Substitutions in a minibinder against the chemotaxis protein CheW

The target is the purine-binding chemotaxis protein CheW from Soehngenia longivitae.

Target sequence: MVQVIVFSLNNKLFAIPTNKVSEITKSVASIKVPNAPYWVEGLINLRGNVVTLLNLSKILSIDDGLCYNSIIILNYEDDLLGLLVDNVEQVLDIKEERIQILKKEDNQNIMGIIDIDNNIINVLDIEKLIGQIENKA

Starting minibinder sequence: MSEEKLAKLLSIVGKIIGEVLEKSKGNRRIFKWYFNLDKVLEDIIEKSKKDKKELKKFIDEYLDALEMLNPGFSEEIDKVKKEVKEILN

This is the structural model for those sequences.
Amino acid sequence: MVQVIVFSLNNKLFAIPTNKVSEITKSVASIKVPNAPYWVEGLINLRGNVVTLLNLSKILSIDDGLCYNSIIILNYEDDLLGLLVDNVEQVLDIKEERIQILKKEDNQNIMGIIDIDNNIINVLDIEKLIGQIENKA
Amino acid sequence: MSEEKLAKLLSIVGKIIGEVLEKSKGNRRIFKWYFNLDKVLEDIIEKSKKDKKELKKFIDEYLDALEMLNPGFSEEIDKVKKEVKEILN
Repeated sequence: MVQVIVFSLNNKLFAIPTNKVSEITKSVASIKVPNAPYWVEGLINLRGNVVTLLNLSKILSIDDGLCYNSIIILNYEDDLLGLLVDNVEQVLDIKEERIQILKKEDNQNIMGIIDIDNNIINVLDIEKLIGQIENKA
Repeated sequence: MSEEKLAKLLSIVGKIIGEVLEKSKGNRRIFKWYFNLDKVLEDIIEKSKKDKKELKKFIDEYLDALEMLNPGFSEEIDKVKKEVKEILN
């Protein structure tokens, strides 16, 4: 069994494992920093902790989000990073065999797909995603 | 802008960035992604050849980010903002 957080971004559903997530919060305004990478939205202050806010639409090279209501805070290599998303929809407990593994060449940033009631949920390899954009930056 | 004014600007901005980074042990990616000192100083030089208003905005935004990183520098950063304003007037 794996527990995932399901969220929306531009009318598409995505999921990441909950063990990568520190917390979920409502969006707050960010402070822009000059010369930041294009996929960085800015900096936010969460109760005295400075968190880099990432624009997941730009990381995934998809159309922009619609409402950006939520931030998913990740623990990544001893850092707190925020993902700006439209809405957090639910938390699911799923059997790992239900995650349909994608071919390596079809999409490197997606671990697989979950199909629930004709809804396609794209399971992200968020650590690989962040590592790849970091190497390009 | 005169070479003397540009050198002063680079010195005070470079100094405050260095001091905040030395005293801050926060998110390592913030330092990696935003505060490459050579790049910041190069961009100040480039923008100094164009529009002083745009240059001031660029520097103020950087100073605001430094203050967020370490609020203990708030008074020193306010002093730098005033010096930048005086140099660019």

Every structure and every effect on binding described here was predicted by computer, and none was measured.

The first mutant carried Asp43→Tyr, Glu61→Gly and Met68→Phe. In the starting binder, Asp43 in helix 3 hydrogen-bonded to target Asn35. In helix 4, Glu61 lay against target Pro34, and Met68 against target Ile31, Leu43, Ile44 and Asn45. The mutant ranked about level with the start, which remained the incumbent, the design to beat. Phe68 added target Val50 and binder Phe58 reached target Asn35, but Tyr43 traded the hydrogen bond for packing and Gly61 only grazed Pro34. Gains and losses may have cancelled.

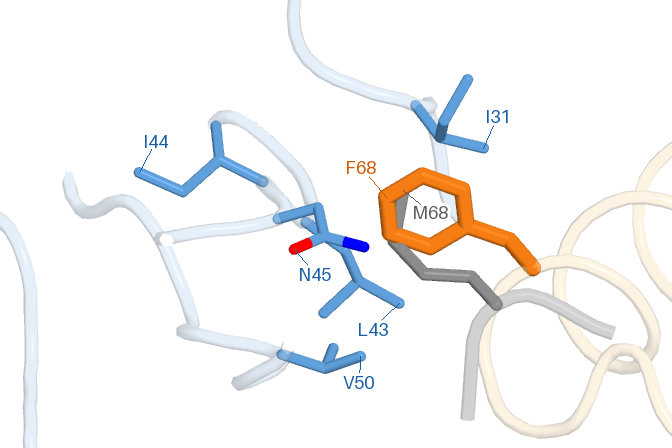
Met68→Phe with target Ile31, Leu43, Ile44, Asn45 and Val50, showing the old side chain in gray, the new one in orange and target residues in blue. In every panel, a dashed line is a polar contact in that particular model; a bond that most other predictions lack is treated as absent in the text.

Trp33→Leu and Tyr34→Leu changed neighboring aromatics in helix 2. Trp33 had covered target Pro37, Trp39, Thr52, Leu54, Leu81 and Glu134, while Tyr34 met target Val33, Ala36, Val40 and Leu43. This pair underperformed in silico, and no reliable complex was predicted. Shrinking both rings probably removed too much nonpolar surface.

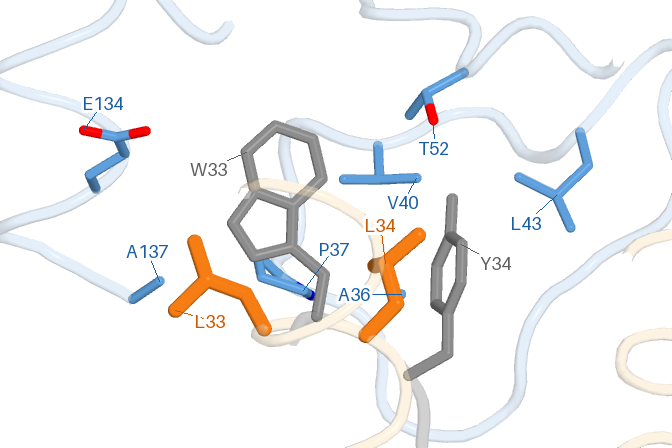
Trp33→Leu and Tyr34→Leu near target Ala36, Pro37, Val40, Leu43, Thr52 and Glu134.

Next came Glu61→Leu and Tyr62→Trp in helix 4. Both old residues touched target Pro34, and Tyr62 also hydrogen-bonded to its backbone and contacted target Val33. The mutant ranked lower, with its placement on CheW uncertain. A bulkier ring may have fitted poorly against this target loop, though Leu61 could also have been responsible.

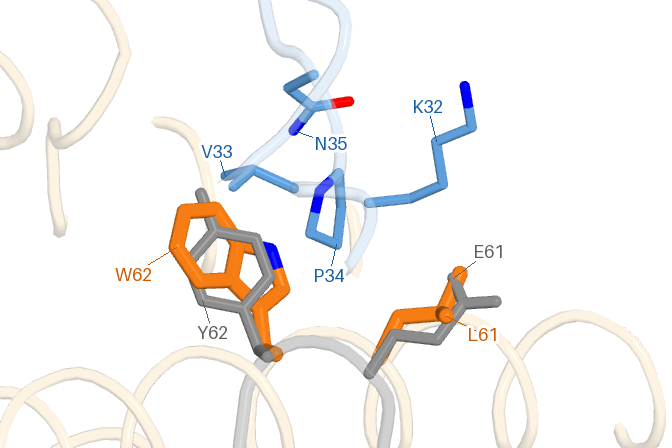
Glu61→Leu and Tyr62→Trp beside target Lys32, Val33, Pro34 and Asn35.

Arg28→Phe replaced a helix 2 residue with no lasting hold on the target, and Ala65→Glu replaced a helix 4 residue that rested against target Val33. The incumbent outperformed this mutant in silico. With no trustworthy model of the complex, one can only suggest that a longer, charged side chain was ill suited to the space beside the valine.

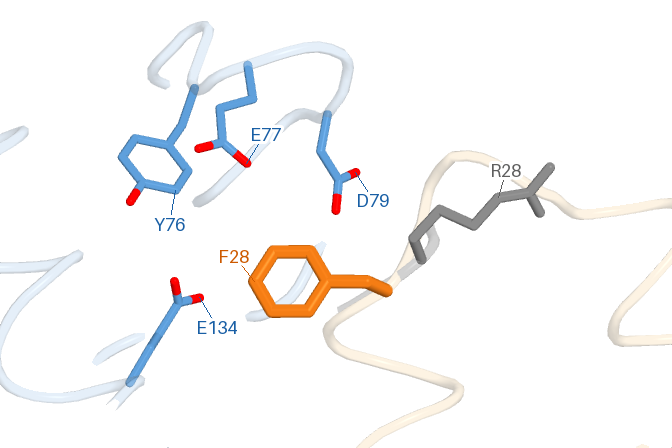
Arg28→Phe near target Tyr76, Glu77, Asp79 and Glu134.

Tyr34→Leu was then paired with Met68→Phe. The old residues had both touched target Leu43, Tyr34 alongside target Val33, Ala36 and Val40, and Met68 alongside target Ile31, Ile44 and Asn45. The combination ranked far higher and became the incumbent. Leu34 kept all of the tyrosine's partners, Phe68 extended to target Val50, and binder Phe58 picked up target Asn35. Leucine and phenylalanine plausibly filled this largely nonpolar surface better together. Each had already appeared in a mutant that brought no gain, so neither could take the credit alone.

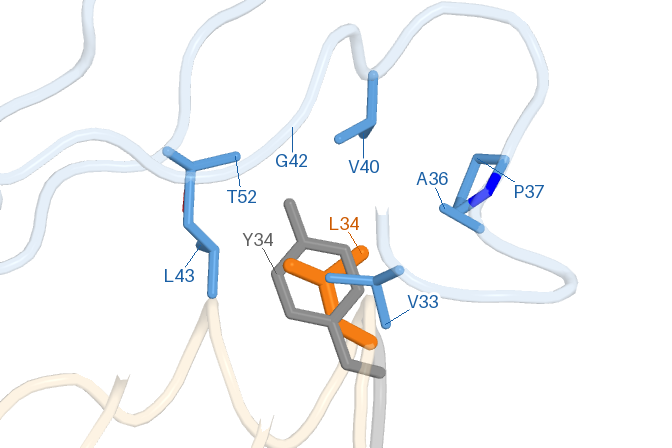
Tyr34→Leu among target Val33, Ala36, Pro37, Val40, Leu43 and Thr52.

On this new background, Arg29→Lys was combined with Glu61→Tyr. Arg29, in helix 2, lay against target Tyr76 and formed salt bridges with target Glu77, Asp79 and Glu134, while Glu61 touched target Pro34. The ranking fell steeply, and the binder had no dependable docking position. Lysine keeps the charge but lacks the broad guanidinium group that lets arginine engage several carboxylates. That loss, or crowding by Tyr61, could explain the drop.

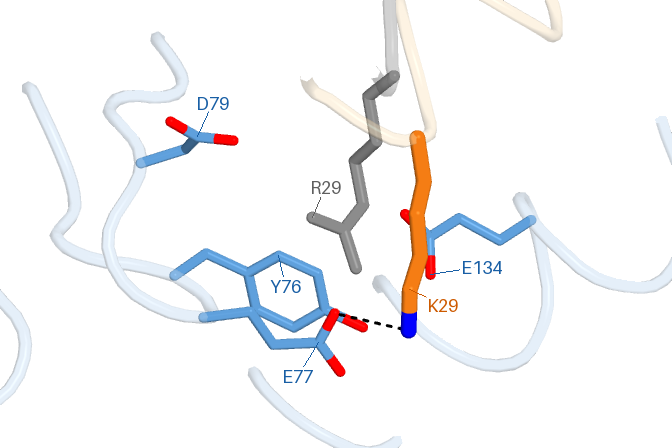
Arg29→Lys facing target Tyr76, Glu77, Asp79 and Glu134.

Leu34→Lys and Glu61→Lys introduced positive charges where Leu34 had met target Val33, Ala36, Val40 and Leu43, and Glu61 had met target Pro34. In silico, the mutant underperformed by a wide margin and gave no convincing complex. Burying an amine among nonpolar side chains is costly, which made Lys34 a likely contributor.

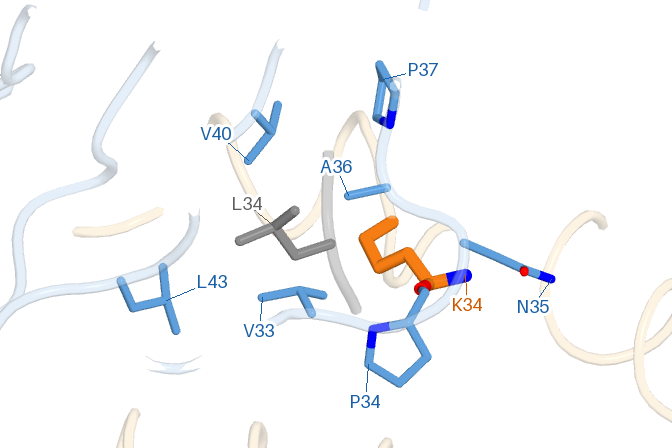
Leu34→Lys near target Val33, Pro34, Ala36, Val40 and Leu43.

Tyr62→Leu and Phe68→Gln both altered helix 4. Tyr62 had touched target Val33 and Pro34, and Phe68 had spanned target Ile31, Leu43, Ile44, Asn45 and Val50. This mutant ranked far below the incumbent. Leu62 retained only Pro34 and Gln68 only Ile31, although binder Arg29 gained target Leu81. The smaller replacements, one of them polar, apparently left much of the hydrophobic surface uncovered.

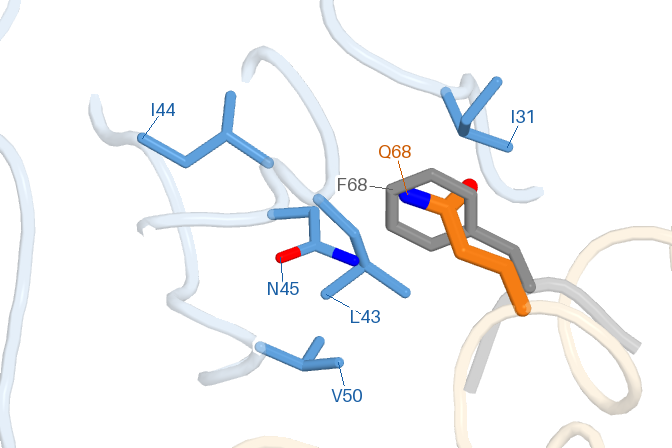
Phe68→Gln with target Ile31, Leu43, Ile44, Asn45 and Val50.

Another mutant combined Trp33→Leu, Asp43→His and Leu69→Val. In the incumbent, Trp33 contacted target Trp39, Thr52, Leu54, Leu81 and Glu134, Asp43 hydrogen-bonded to target Asn35, and Leu69 in helix 4 touched target Val50. It underperformed in silico. His43 preserved the hydrogen bond and added packing, but Leu33 reached only Trp39, Val69 merely brushed target Leu43 and Val50, and binder Lys32 lost its salt bridge to Glu134. Thinner packing at binder positions 33 and 69 was the likely cost.

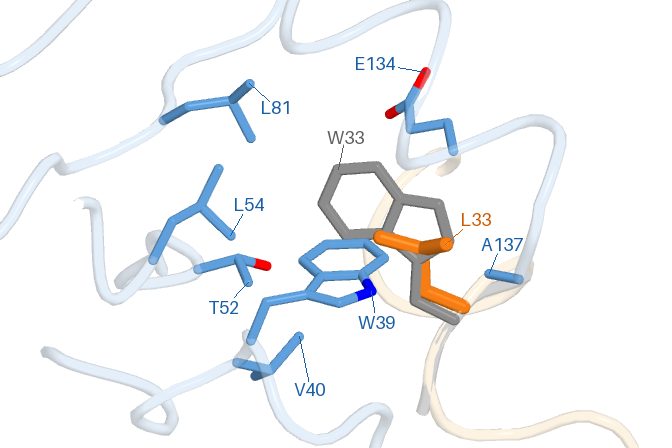
Trp33→Leu near target Trp39, Thr52, Leu54, Leu81 and Glu134.

Asn27→Lys, Trp33→Asn and Phe35→Leu followed. Asn27, in a binder loop, had skimmed target Val50, Trp33 had filled its broad site between target Trp39 and Leu81, and Phe35 in helix 2 had leaned on target Val33. The result was a much lower rank, and the complex could not be modelled with confidence. A small polar asparagine was probably a poor stand-in for the indole ring, though the other substitutions may have contributed.

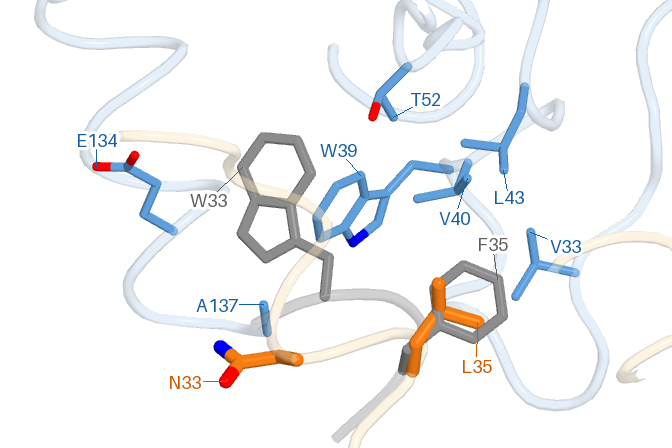
Trp33→Asn and Phe35→Leu near target Val33, Trp39, Val40, Leu43, Thr52 and Glu134.

Asn27→Gly and Tyr62→Lys removed a side chain that only skimmed target Val50 and a ring that lay against target Val33 and Pro34. This mutant also fell far short of the incumbent, with no settled binding mode. Lysine offers no flat face for a proline to stack against, and glycine may have loosened the binder's loop.

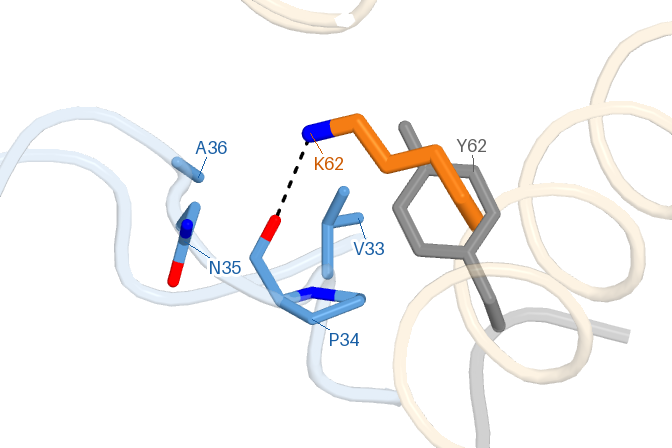
Tyr62→Lys beside target Val33, Pro34, Asn35 and Ala36.

Asn70→Asp, in a loop, and Lys82→Glu, in helix 5, changed residues that made no persistent contact with CheW. The mutant outperformed the incumbent in silico and replaced it. Neither new residue engaged the target, so the contacts did not explain the gain. The added negative charge may have acted on the binder's own fold.

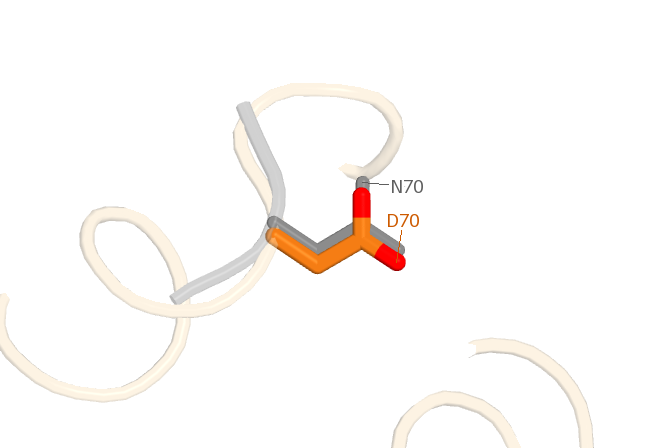
Asn70→Asp, with no target residue near enough to be drawn.

Leu10→Gln, Lys32→Asp and Phe58→Thr were made together. Leu10 in helix 1 had no regular target partner, Lys32 in helix 2 formed a salt bridge with target Glu134, and Phe58 in helix 4 touched target Pro34 and Asn35. The mutant ranked higher, and all three substitutions were carried forward. Yet Gln10 and Asp32 held no target residue, Thr58 kept only Pro34, and binder Asp43 lost its hydrogen bond to Asn35. The contacts gave no reason for the improvement, but the lost interactions were evidently dispensable here.

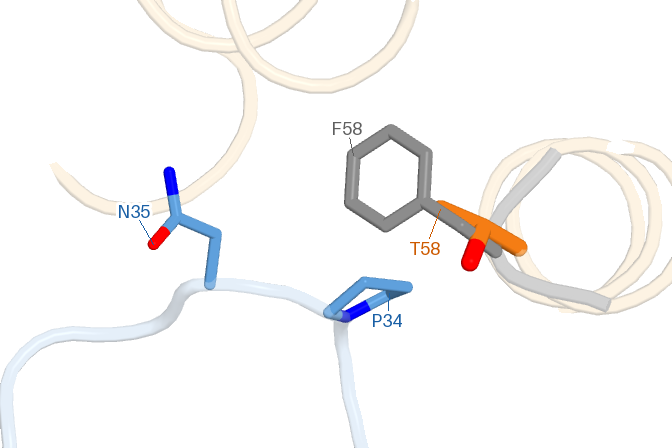
Phe58→Thr next to target Pro34 and Asn35.

Trp33→Leu returned, now with Leu41→Lys. Trp33 had been contacting target Trp39, Thr52, Leu81 and Glu134, whereas Leu41 in helix 3 made no sustained target contact. The mutant underperformed heavily in silico. Leu33 touched only target Ala137, binder Arg29 lost target Tyr76 and its salt bridge to Asp79, and binder Ile30 exchanged target Leu43 for Thr52. Helix 2 seems to have shifted without its large anchor, and Lys41 may also have disturbed the binder's own packing.

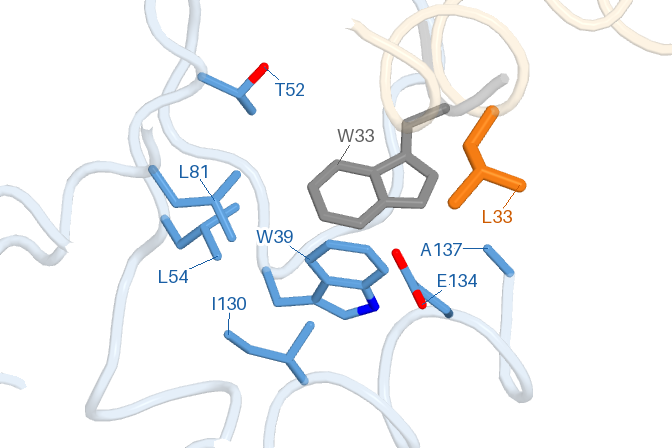
Trp33→Leu near target Trp39, Thr52, Leu81, Glu134 and Ala137.

Asp43→Tyr and Glu61→Gly, both present in the first mutant, were applied to the current incumbent. Here Asp43 rested against target Asn35 without a hydrogen bond, and Glu61 against target Pro34. The pair ranked higher and was kept. Tyr43 covered both Pro34 and Asn35, Gly61 lightly touched target Lys32 and Pro34, and binder Thr58 drew back from Pro34. The tyrosine may have used room freed by the earlier Phe58→Thr, and this time it had no hydrogen bond to give up. The value of a substitution can depend on its neighbors.

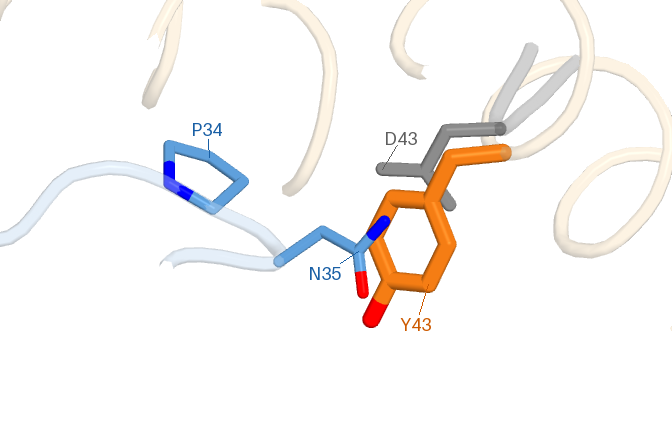
Asp43→Tyr against target Pro34 and Asn35.

Tyr43→Leu, Thr58→Ile and Gly61→Phe all bordered target Pro34. Tyr43 had covered that proline and target Asn35, while Thr58 and Gly61 had only grazed it, Gly61 also brushing target Lys32. The new incumbent ranked far above this mutant, whose predicted placement was unreliable. Losing the tyrosine ring while adding bulk in helix 4 may have spoiled the fit around the loop.

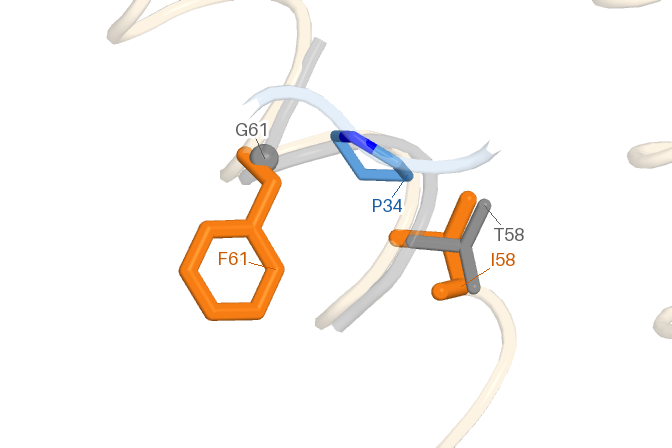
Thr58→Ile and Gly61→Phe beside target Pro34.

Phe35→Leu and Tyr62→Phe changed two residues in contact with target Val33. Tyr62 also lay against target Pro34 and hydrogen-bonded to its backbone. The ranking was essentially unchanged, and the incumbent stayed. Phe62 kept both packing partners without the hydrogen bond, Leu35 made only faint contact with Val33, and binder Tyr43 lost Pro34. This suggested that the ring at binder position 62 mattered more than its hydroxyl.

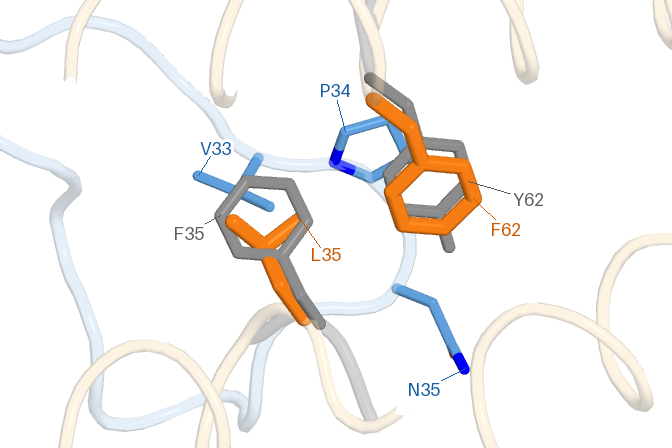
Phe35→Leu and Tyr62→Phe near target Val33, Pro34 and Asn35.

Leu34→Lys was also tested with Ala65→Ile and Phe68→Trp. Leu34 had sat among target Val33, Ala36, Val40 and Leu43, Ala65 against Val33, and Phe68 across target Ile31, Leu43, Ile44, Asn45 and Val50. The mutant underperformed sharply in silico, and no credible complex emerged. A buried charge and two enlarged side chains could each have disrupted the close packing.

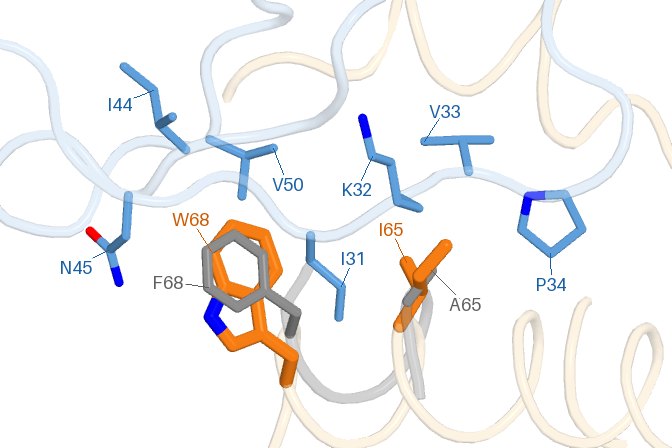
Ala65→Ile and Phe68→Trp near target Ile31, Val33, Ile44, Asn45 and Val50.

The best design overall carried Leu10→Gln, Lys32→Asp, Tyr34→Leu, Asp43→Tyr, Phe58→Thr, Glu61→Gly, Met68→Phe, Asn70→Asp and Lys82→Glu. It ranked far higher than the start, and its interface was predicted with confidence.

Final minibinder sequence: MSEEKLAKLQSIVGKIIGEVLEKSKGNRRIFDWLFNLDKVLEYIIEKSKKDKKELKKTIDGYLDALEFLDPGFSEEIDKVKEEVKEILN

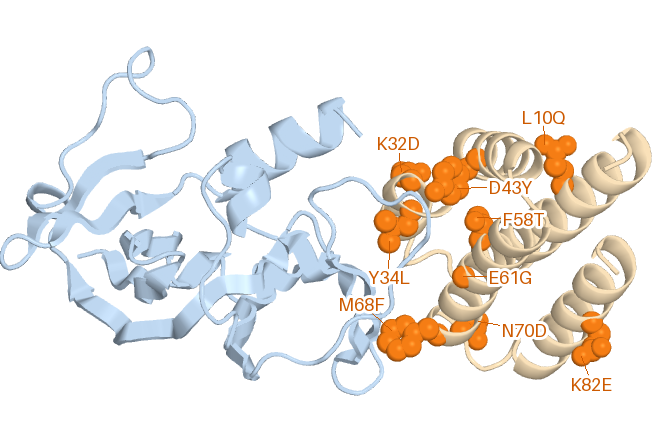
The whole final complex, with the target in pale blue, the binder in pale orange and side chains that differ from the start as orange spheres.

The predictions favored a binder that covered CheW's nonpolar surface closely with helices 2 and 4. They favored tryptophan at binder position 33, against target Trp39, Thr52 and Leu81, and arginine at 29, facing target Glu77, Asp79 and Glu134. Leucine at 34 and phenylalanine at 68 worked well together around target Leu43, with binder Ile30 and Leu69 adding contact to target Val50. Along the target loop from Val33 to Asn35, the preferred arrangement was tyrosine or phenylalanine at binder position 62, tyrosine at 43, and small residues at 58, 61 and 65.

The predictions argued against shrinking binder Trp33, exchanging Arg29 for lysine, placing lysine at 34 or 62, putting glutamine or tryptophan at 68, and adding bulk at 61 or 65. Every mutant carried several substitutions, so these preferences are inferences from combinations. Changes away from the interface also improved the predicted ranking, so what this target favored extended beyond the side chains that touched it.